# Mutating a nanobody against a Bacteroidota HPt domain-containing protein

Target, an HPt domain-containing protein (possibly one domain of it): MYLFRRNIDHTYLDEVYGGERDIITMMMGVFLSDSVPSWESVATSLANNDYVTAGQVVHRIKPSFTMIGLQDFHEPVQALEHALKHGAAKSVVQDLHKLIDEELALIIPQIEAYLSEES

Starting nanobody: EVQLVESGGGVVQPGGSLRLSCAASGFNLKYRSLYWYRQAAGIERELIASITTGGSINYVDSVKGRFTISRDNSENTMYLQMNSLRAEDTGLYYCAAGFRLGGLGGRILLDYWGQGTLVTVSS

The two are predicted to dock like this:
Amino acid sequence: MYLFRRNIDHTYLDEVYGGERDIITMMMGVFLSDSVPSWESVATSLANNDYVTAGQVVHRIKPSFTMIGLQDFHEPVQALEHALKHGAAKSVVQDLHKLIDEELALIIPQIEAYLSEES
Amino acid sequence: EVQLVESGGGVVQPGGSLRLSCAASGFNLKYRSLYWYRQAAGIERELIASITTGGSINYVDSVKGRFTISRDNSENTMYLQMNSLRAEDTGLYYCAAGFRLGGLGGRILLDYWGQGTLVTVSS
């Protein structure tokens, strides 16, 4: 069971980046411009039964979630990576992918809202 | 094979209505802010309507109250309902998808553009 608070951990971000909003903004911008399209490619790889490519992409983008304060994604993304690497049942992979995908779609509006604020 | 495809353009009399569609393939609109631009002859392409990932909608004054932007993420499609059309609405209409960065006067990062659909308003 994975729990999502469905918020960006701004306290964590302030602590890790020393209150440097420009750095946080850059990291969130990169997440939207790189990690989101990469995540979309995982669905394509899964549709083609290419678990190797899917696992490599998941591995590469895994740290980007915690880098922008989305700590609740760490465990399910890591579980998906392990399932792909170890050839878990297709239903397990599909369920993890669907969970992460649905939660990502809910959090992206908060990321865009943060980037749209002036400070 | 990533693309946005506009449809629904045509010839209409002043006061008439048209509904434009913008269908996405190869990527999910649910992750993007969506935009309609138009380009009249001899004028730069202008943003006329937008809807963010969170559902916030903005229009330029010249279309406010007459045009309605909407999205249907289940069909991976965006729409522009255009009512009370005027001669000055004539032009090529483009859809685009991306993100708004940097606040109200900030940059829009556009990942994808459509090819355009022609709207002609003539008496």

The site is largely helical, with acidic side chains around a hydrophobic patch. The nanobody's CDR1 reaches target Glu40, Asp101 and the patch, CDR2 meets target Glu112, and CDR3 runs past target Leu32, Leu115 and Ser116.

Residues belong to the binder unless marked as the target's, and numbering is sequential along each chain. All structures and binding effects here are computed, not measured. Each trial is compared with the reference, the best design so far.

## Trial 1: p.Gly54Met, p.Gly102Thr

This pair is predicted to be strongly deleterious, leaving no reliable pose. In the reference, Gly54 grazes target Pro109 and Gly102 makes a backbone hydrogen bond with target Leu115. Branched threonine might distort that backbone, but neither mutation is tested alone.

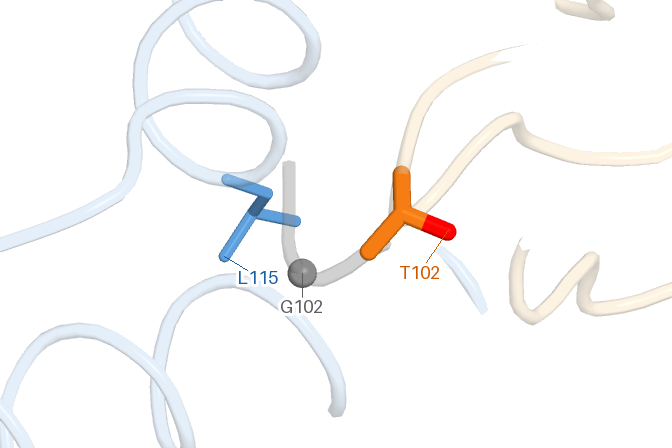
Overlay of p.Gly102Thr on the reference pose near target Leu115, with the old residue gray, the new orange and the target blue. These views use one predicted model apiece and draw its polar contacts as dashes; some don't hold up in repeat predictions, and the text doesn't count them.

## Trial 2: p.Phe99Val, p.Arg100Tyr, p.Gly103Asn

The variant is far inferior by the score and cannot be placed confidently. Phe99's packing against target Leu32 and the backbone bonds from Arg100 and Gly103 to target Ser116 may all be disturbed.

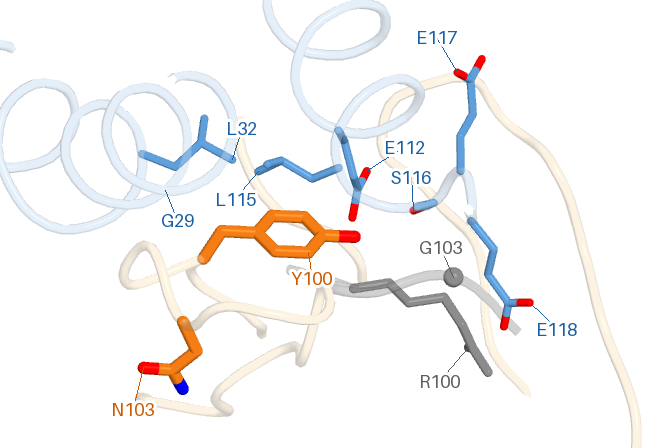
Overlay of p.Arg100Tyr and p.Gly103Asn near target Glu112, Leu115 and Ser116.

## Trial 3: p.Phe99Asn, p.Gly102Arg

These mutations are predicted to be beneficial, and both enter the reference. Asn99 retains contact with target Leu32 and adds a hydrogen bond to target Glu112, which a phenyl ring cannot offer. Arg102 trades a backbone bond to target Leu115 for packing against the oppositely charged target Glu118. Elsewhere, Asn28 gains a bond to target Glu40, while Arg100 and Gly103 lose their backbone bonds. The gains apparently outweigh the losses.

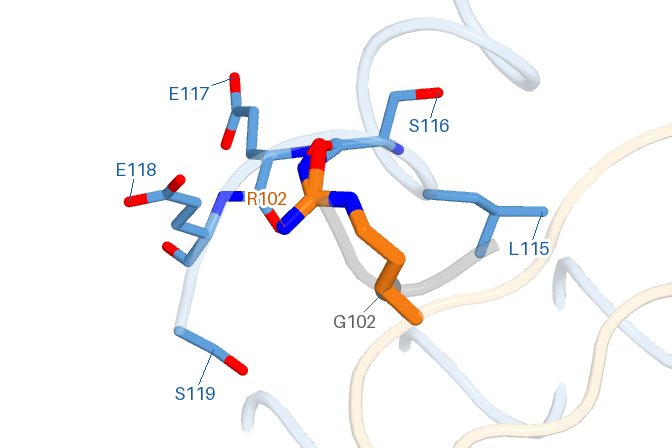
The p.Gly102Arg mutation beside target Leu115 through Ser119.

## Trial 4: p.Leu101Ile, p.Arg102Asn, p.Leu109Val

The predicted effect is neutral, so the reference stays. Ile101 loosens contact with target Leu115, while Asn102 leaves target Glu118 and bonds to the backbones of target Leu115 and Glu117. These shifts may cancel. Position 109 has no lasting contact either way.

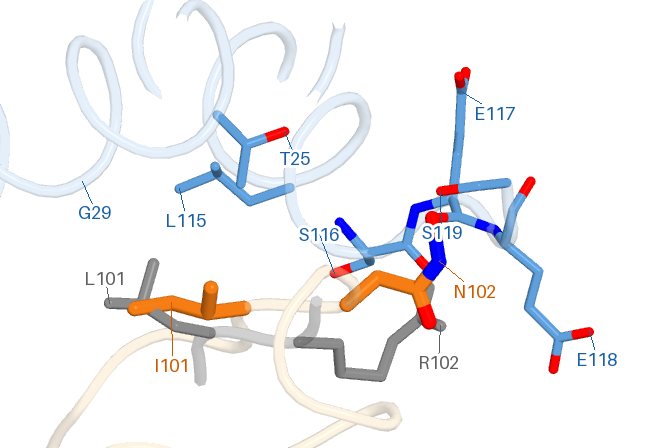
The p.Arg102Asn and p.Leu101Ile mutations near target Leu115 and Glu117.

## Trial 5: p.Thr53Tyr, p.Leu101Tyr

The two tyrosines are computed to be highly unfavorable, and no dependable pose emerges. Thr53 fits against target Ile108 and Pro109 and bonds to target Glu112 through both backbone and hydroxyl. A large ring probably fits poorly there, though replacing Leu101 beside target Leu115 may contribute.

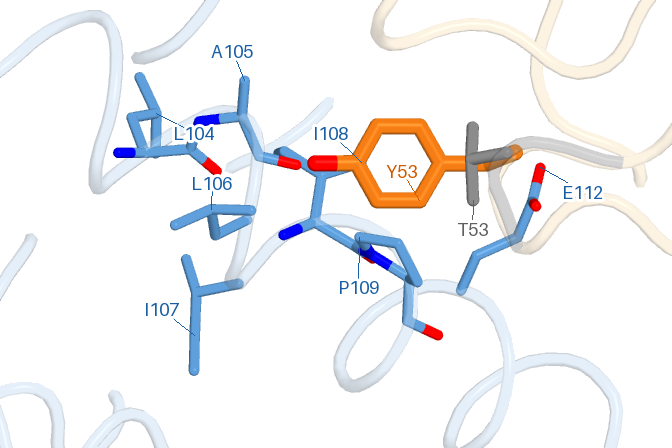
Overlay of p.Thr53Tyr near target Ile108, Pro109 and Glu112.

## Trial 6: p.Asn28Leu, p.Leu101Val, p.Leu104Arg

This set is predicted to be very harmful, with the pose uncertain. Leucine cannot reproduce Asn28's side-chain bond to target Glu40, valine shortens the reach toward target Leu115, and Leu104 only brushes target Asp22. Those contacts do not explain so large a decline.

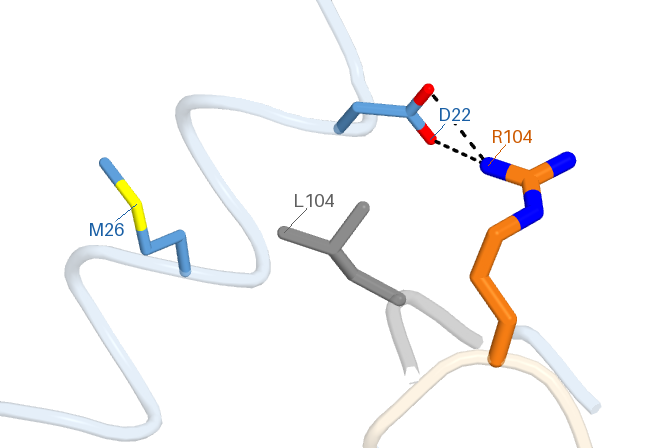
The p.Leu104Arg mutation near target Asp22 and Met26.

## Trial 7: p.Tyr31Arg, p.Asn99Lys, p.Leu101Tyr

By the score, this variant is far inferior, and it lacks a credible pose. Tyr31 covers target Val36, Leu104, Ala105 and Ile108, a nonpolar surface probably ill suited to arginine. The contacts of Asn99 with target Glu112 and Leu101 with target Leu115 are also at risk.

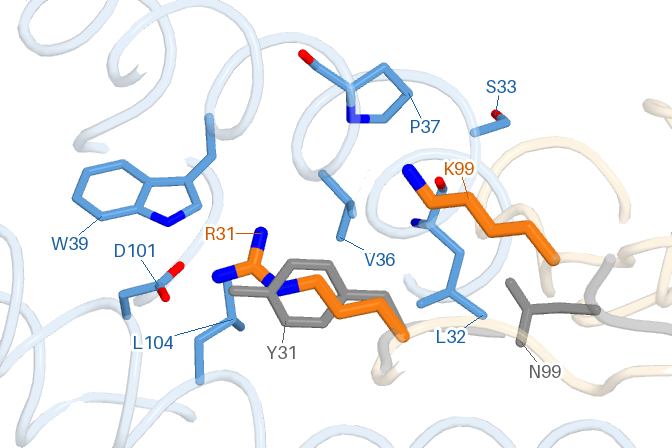
Overlay of p.Tyr31Arg and p.Asn99Lys near target Leu32, Val36 and Leu104.

## Trial 8: p.Ser33Thr, p.Thr52Tyr, p.Gly54Lys

A strongly deleterious effect is predicted, without a reliable pose. Ser33 bonds to target Glu112, Thr52 grazes that glutamate, and Gly54 lies by target Pro109. All three grow larger, which may crowd the hydrogen bonds around the carboxylate.

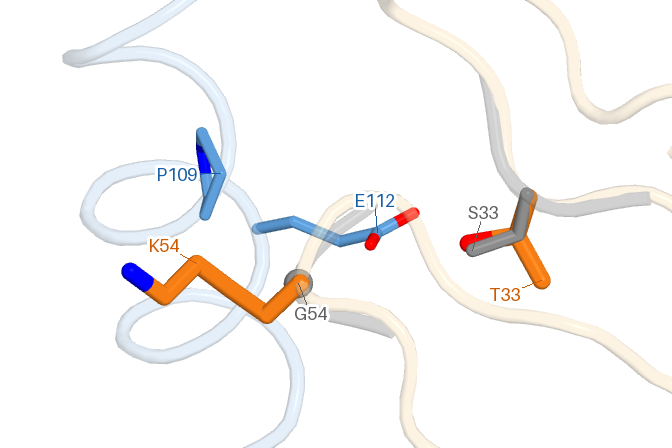
Overlay of p.Gly54Lys and p.Ser33Thr near target Pro109 and Glu112.

## Trial 9: p.Lys30Leu, p.Thr53Tyr, p.Arg102Phe

The combination is computed to be very unfavorable, and its placement is unresolved. It removes Lys30's charge, which pairs with target Asp101, and Arg102's charge beside target Glu118. It also repeats tyrosine at 53, so lost attraction and crowding are both plausible.

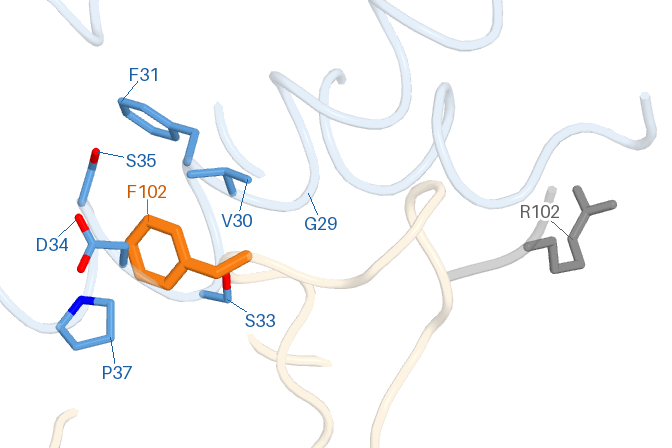
Overlay of p.Arg102Phe near target Val30, Ser33 and Asp34.

## Trial 10: p.Arg32Val, p.Thr53Arg, p.Gly54Ile

These changes are predicted to be severely harmful, yielding no convincing complex. Valine cannot keep Arg32's salt bridge to target Glu40. Arginine at 53 complements target Glu112 in charge, but it and Ile54 may be too bulky beside target Pro109.

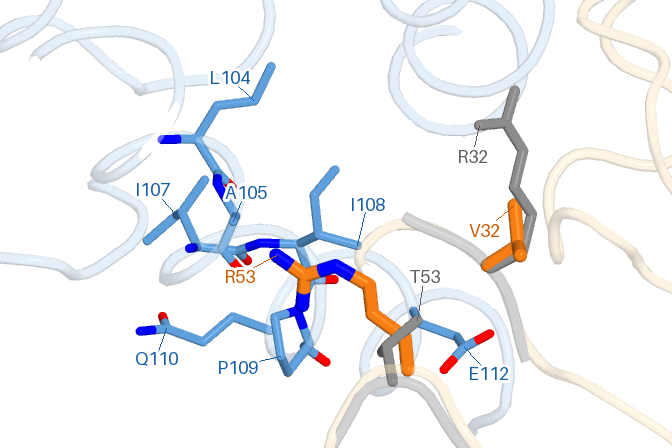
Overlay of p.Thr53Arg and p.Arg32Val with target Ile108, Pro109 and Glu112.

## Trial 11: p.Tyr31Phe, p.Gly54Met, p.Leu101Val

The variant is superior by the score and becomes the reference. Phe31 gives up the hydroxyl bond to target Asp101 and contact with target Ile108, but stays on the patch and gains target Trp39. Met54 rests against target Pro109, which glycine hardly reached, while Val101 draws back from target Leu115. Better nonpolar packing may explain the gain, though no single mutation can be credited.

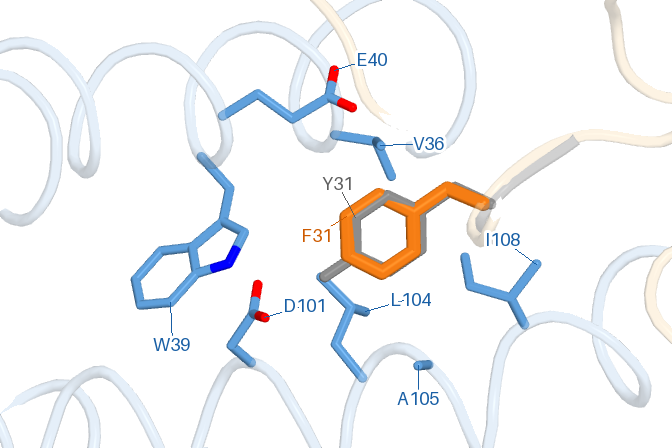
The p.Tyr31Phe mutation among target Val36, Trp39, Asp101 and Leu104.

## Trial 12: p.Arg32Gly, p.Arg100Tyr

This pair is predicted to be strongly deleterious and gives no trustworthy pose. Arg100 now only skims target Leu115 and Ser116, so losing Arg32's salt bridge to target Glu40 seems the likelier cause, although Tyr100 also appeared in trial 2.

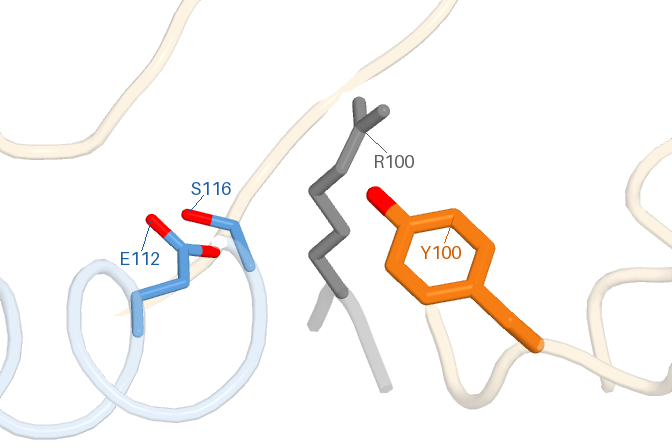
Overlay of p.Arg100Tyr near target Glu112 and Ser116.

## Trial 13: p.Asn28Phe, p.Asn58Asp, p.Arg107Glu

The computed result is highly unfavorable, with no settled pose. Asn28 bonds to target Glu40, whereas Asn58 and Arg107 have no persistent contacts. Added negative charge might repel this acidic target, but direct contacts offer little explanation.

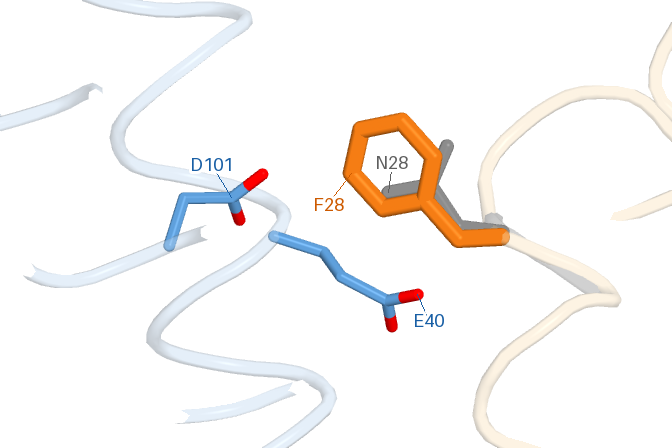
Overlay of p.Asn28Phe near target Glu40 and Asp101.

## Trial 14: p.Phe31Val, p.Gly103Asn

This design is far inferior by the score, and its pose is unreliable. Valine is hydrophobic but probably too short to span target Val36, Trp39 and Leu104 as Phe31 does. Replacing Gly103, which lightly touches target Leu115 and Ser119, may also matter.

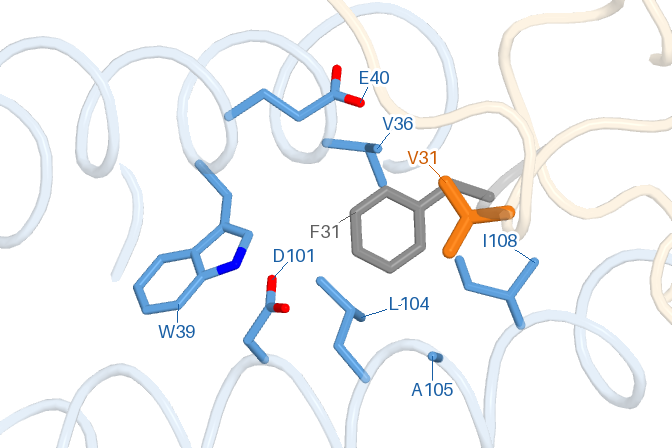
Overlay of p.Phe31Val near target Val36, Trp39 and Leu104.

## Trial 15: p.Asn28Phe, p.Tyr35Arg, p.Asn58Asp

The trio is predicted to be harmless, but is not kept. Phe28 retains the backbone bond to target Glu40 and swaps the side-chain bond for packing against target Glu40 and Ala43. Positions 35 and 58 remain without stable contacts. Leu110 gains contact with target Ser33, and Asn99 loses its bond to target Glu112. The contrast with trial 13 implicates p.Arg107Glu there, unless Arg35 compensates here.

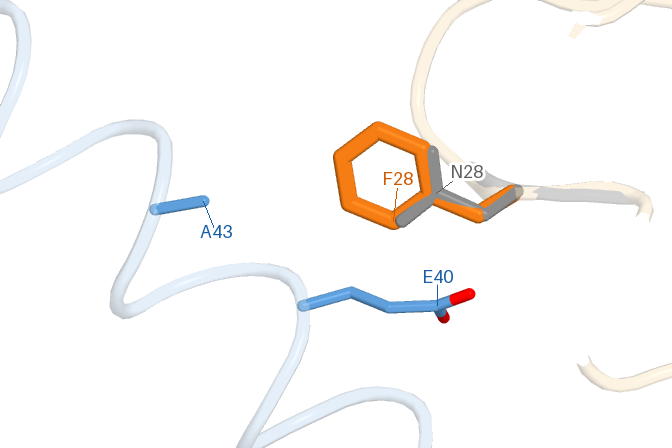
The p.Asn28Phe mutation beside target Glu40 and Ala43.

## Trial 16: p.Asn28Phe, p.Phe31Tyr, p.Asn99Phe

Together these are computed to be unfavorable. Tyr31 regains its bond to target Asp101, but the phenylalanines forfeit side-chain bonds to target Glu40 and Glu112. Thr53 also loses target Ile108, and Arg102 loses target Glu118. Since trial 15 tolerated Phe28, the reversions at 31 and 99 are the likelier causes.

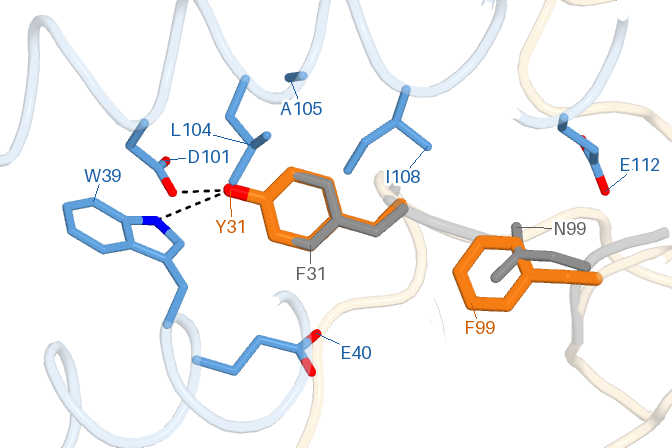
The p.Phe31Tyr and p.Asn99Phe mutations with target Trp39, Asp101 and Glu112.

## Trial 17: p.Phe27Leu, p.Arg32Phe, p.Tyr112Ser

A very harmful effect is predicted, and the binder cannot be positioned reliably. Phe27 and Tyr112 only graze target Glu40 and Pro37, respectively. Suspicion again falls on losing Arg32's salt bridge, though the two rings could support loop shape.

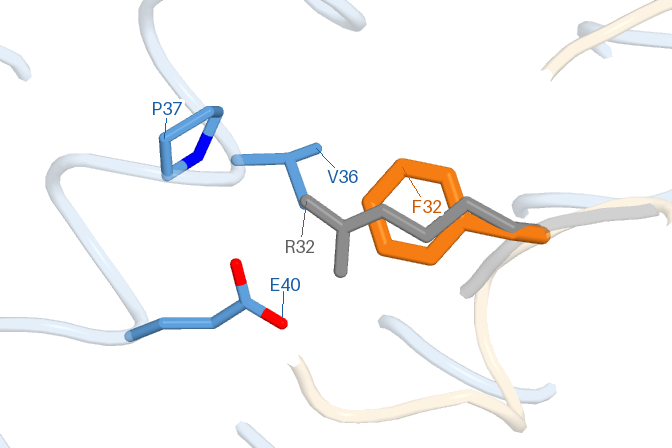
Overlay of p.Arg32Phe near target Val36, Pro37 and Glu40.

## Trial 18: p.Arg100Ser, p.Arg102Lys, p.Gly103Arg

These mutations are predicted to be neutral and are not adopted. In the current reference, Arg102 bonds to the backbones of target Leu115 and Ser116 and touches target Glu118. Neither Lys102 nor Ser100 holds a contact, but Arg103 reaches target Thr25, perhaps compensating.

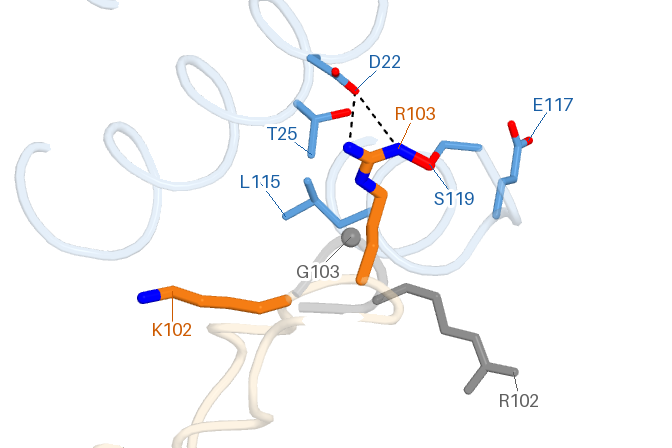
The p.Arg102Lys and p.Gly103Arg mutations near target Thr25 and Leu115, with the reference laid onto the new pose.

## The resulting design

The best design comes from trial 11 and carries p.Tyr31Phe, p.Gly54Met, p.Phe99Asn, p.Leu101Val and p.Gly102Arg. It is far superior to the start by the score, and its interface is predicted with moderate confidence.

Final sequence: EVQLVESGGGVVQPGGSLRLSCAASGFNLKFRSLYWYRQAAGIERELIASITTMGSINYVDSVKGRFTISRDNSENTMYLQMNSLRAEDTGLYYCAAGNRVRGLGGRILLDYWGQGTLVTVSS

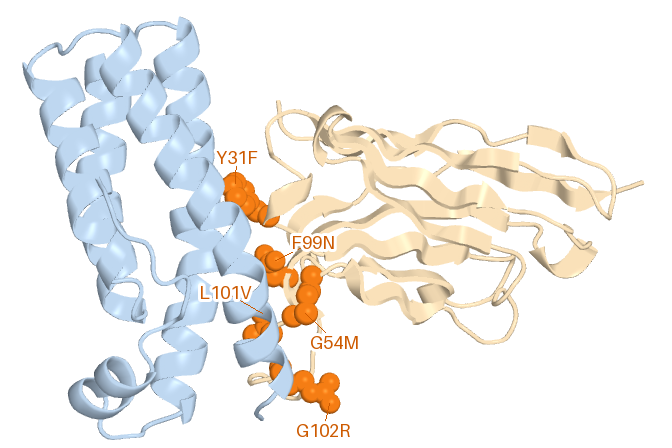
The final complex, with the target pale blue, the binder pale orange and the mutated side chains as orange spheres.

## What this target wants

The predictions favor an aromatic ring at binder position 31, covering target Val36, Trp39 and Leu104. Positive side chains flank it, with Lys30 pairing with target Asp101 and Arg32 with target Glu40. Around target Glu112, they favor compact hydrogen-bond donors: Ser33, Thr53 and Asn99. Nonpolar Met54 adds packing against target Pro109. Positions 28, 101 and 102 accept some alternatives.

The predictions argue against removing the charges at 30 and 32, losing the ring at 31, or placing bulky residues at 53, and possibly against making the binder more acidic. Because every trial combines mutations, these preferences remain inferences.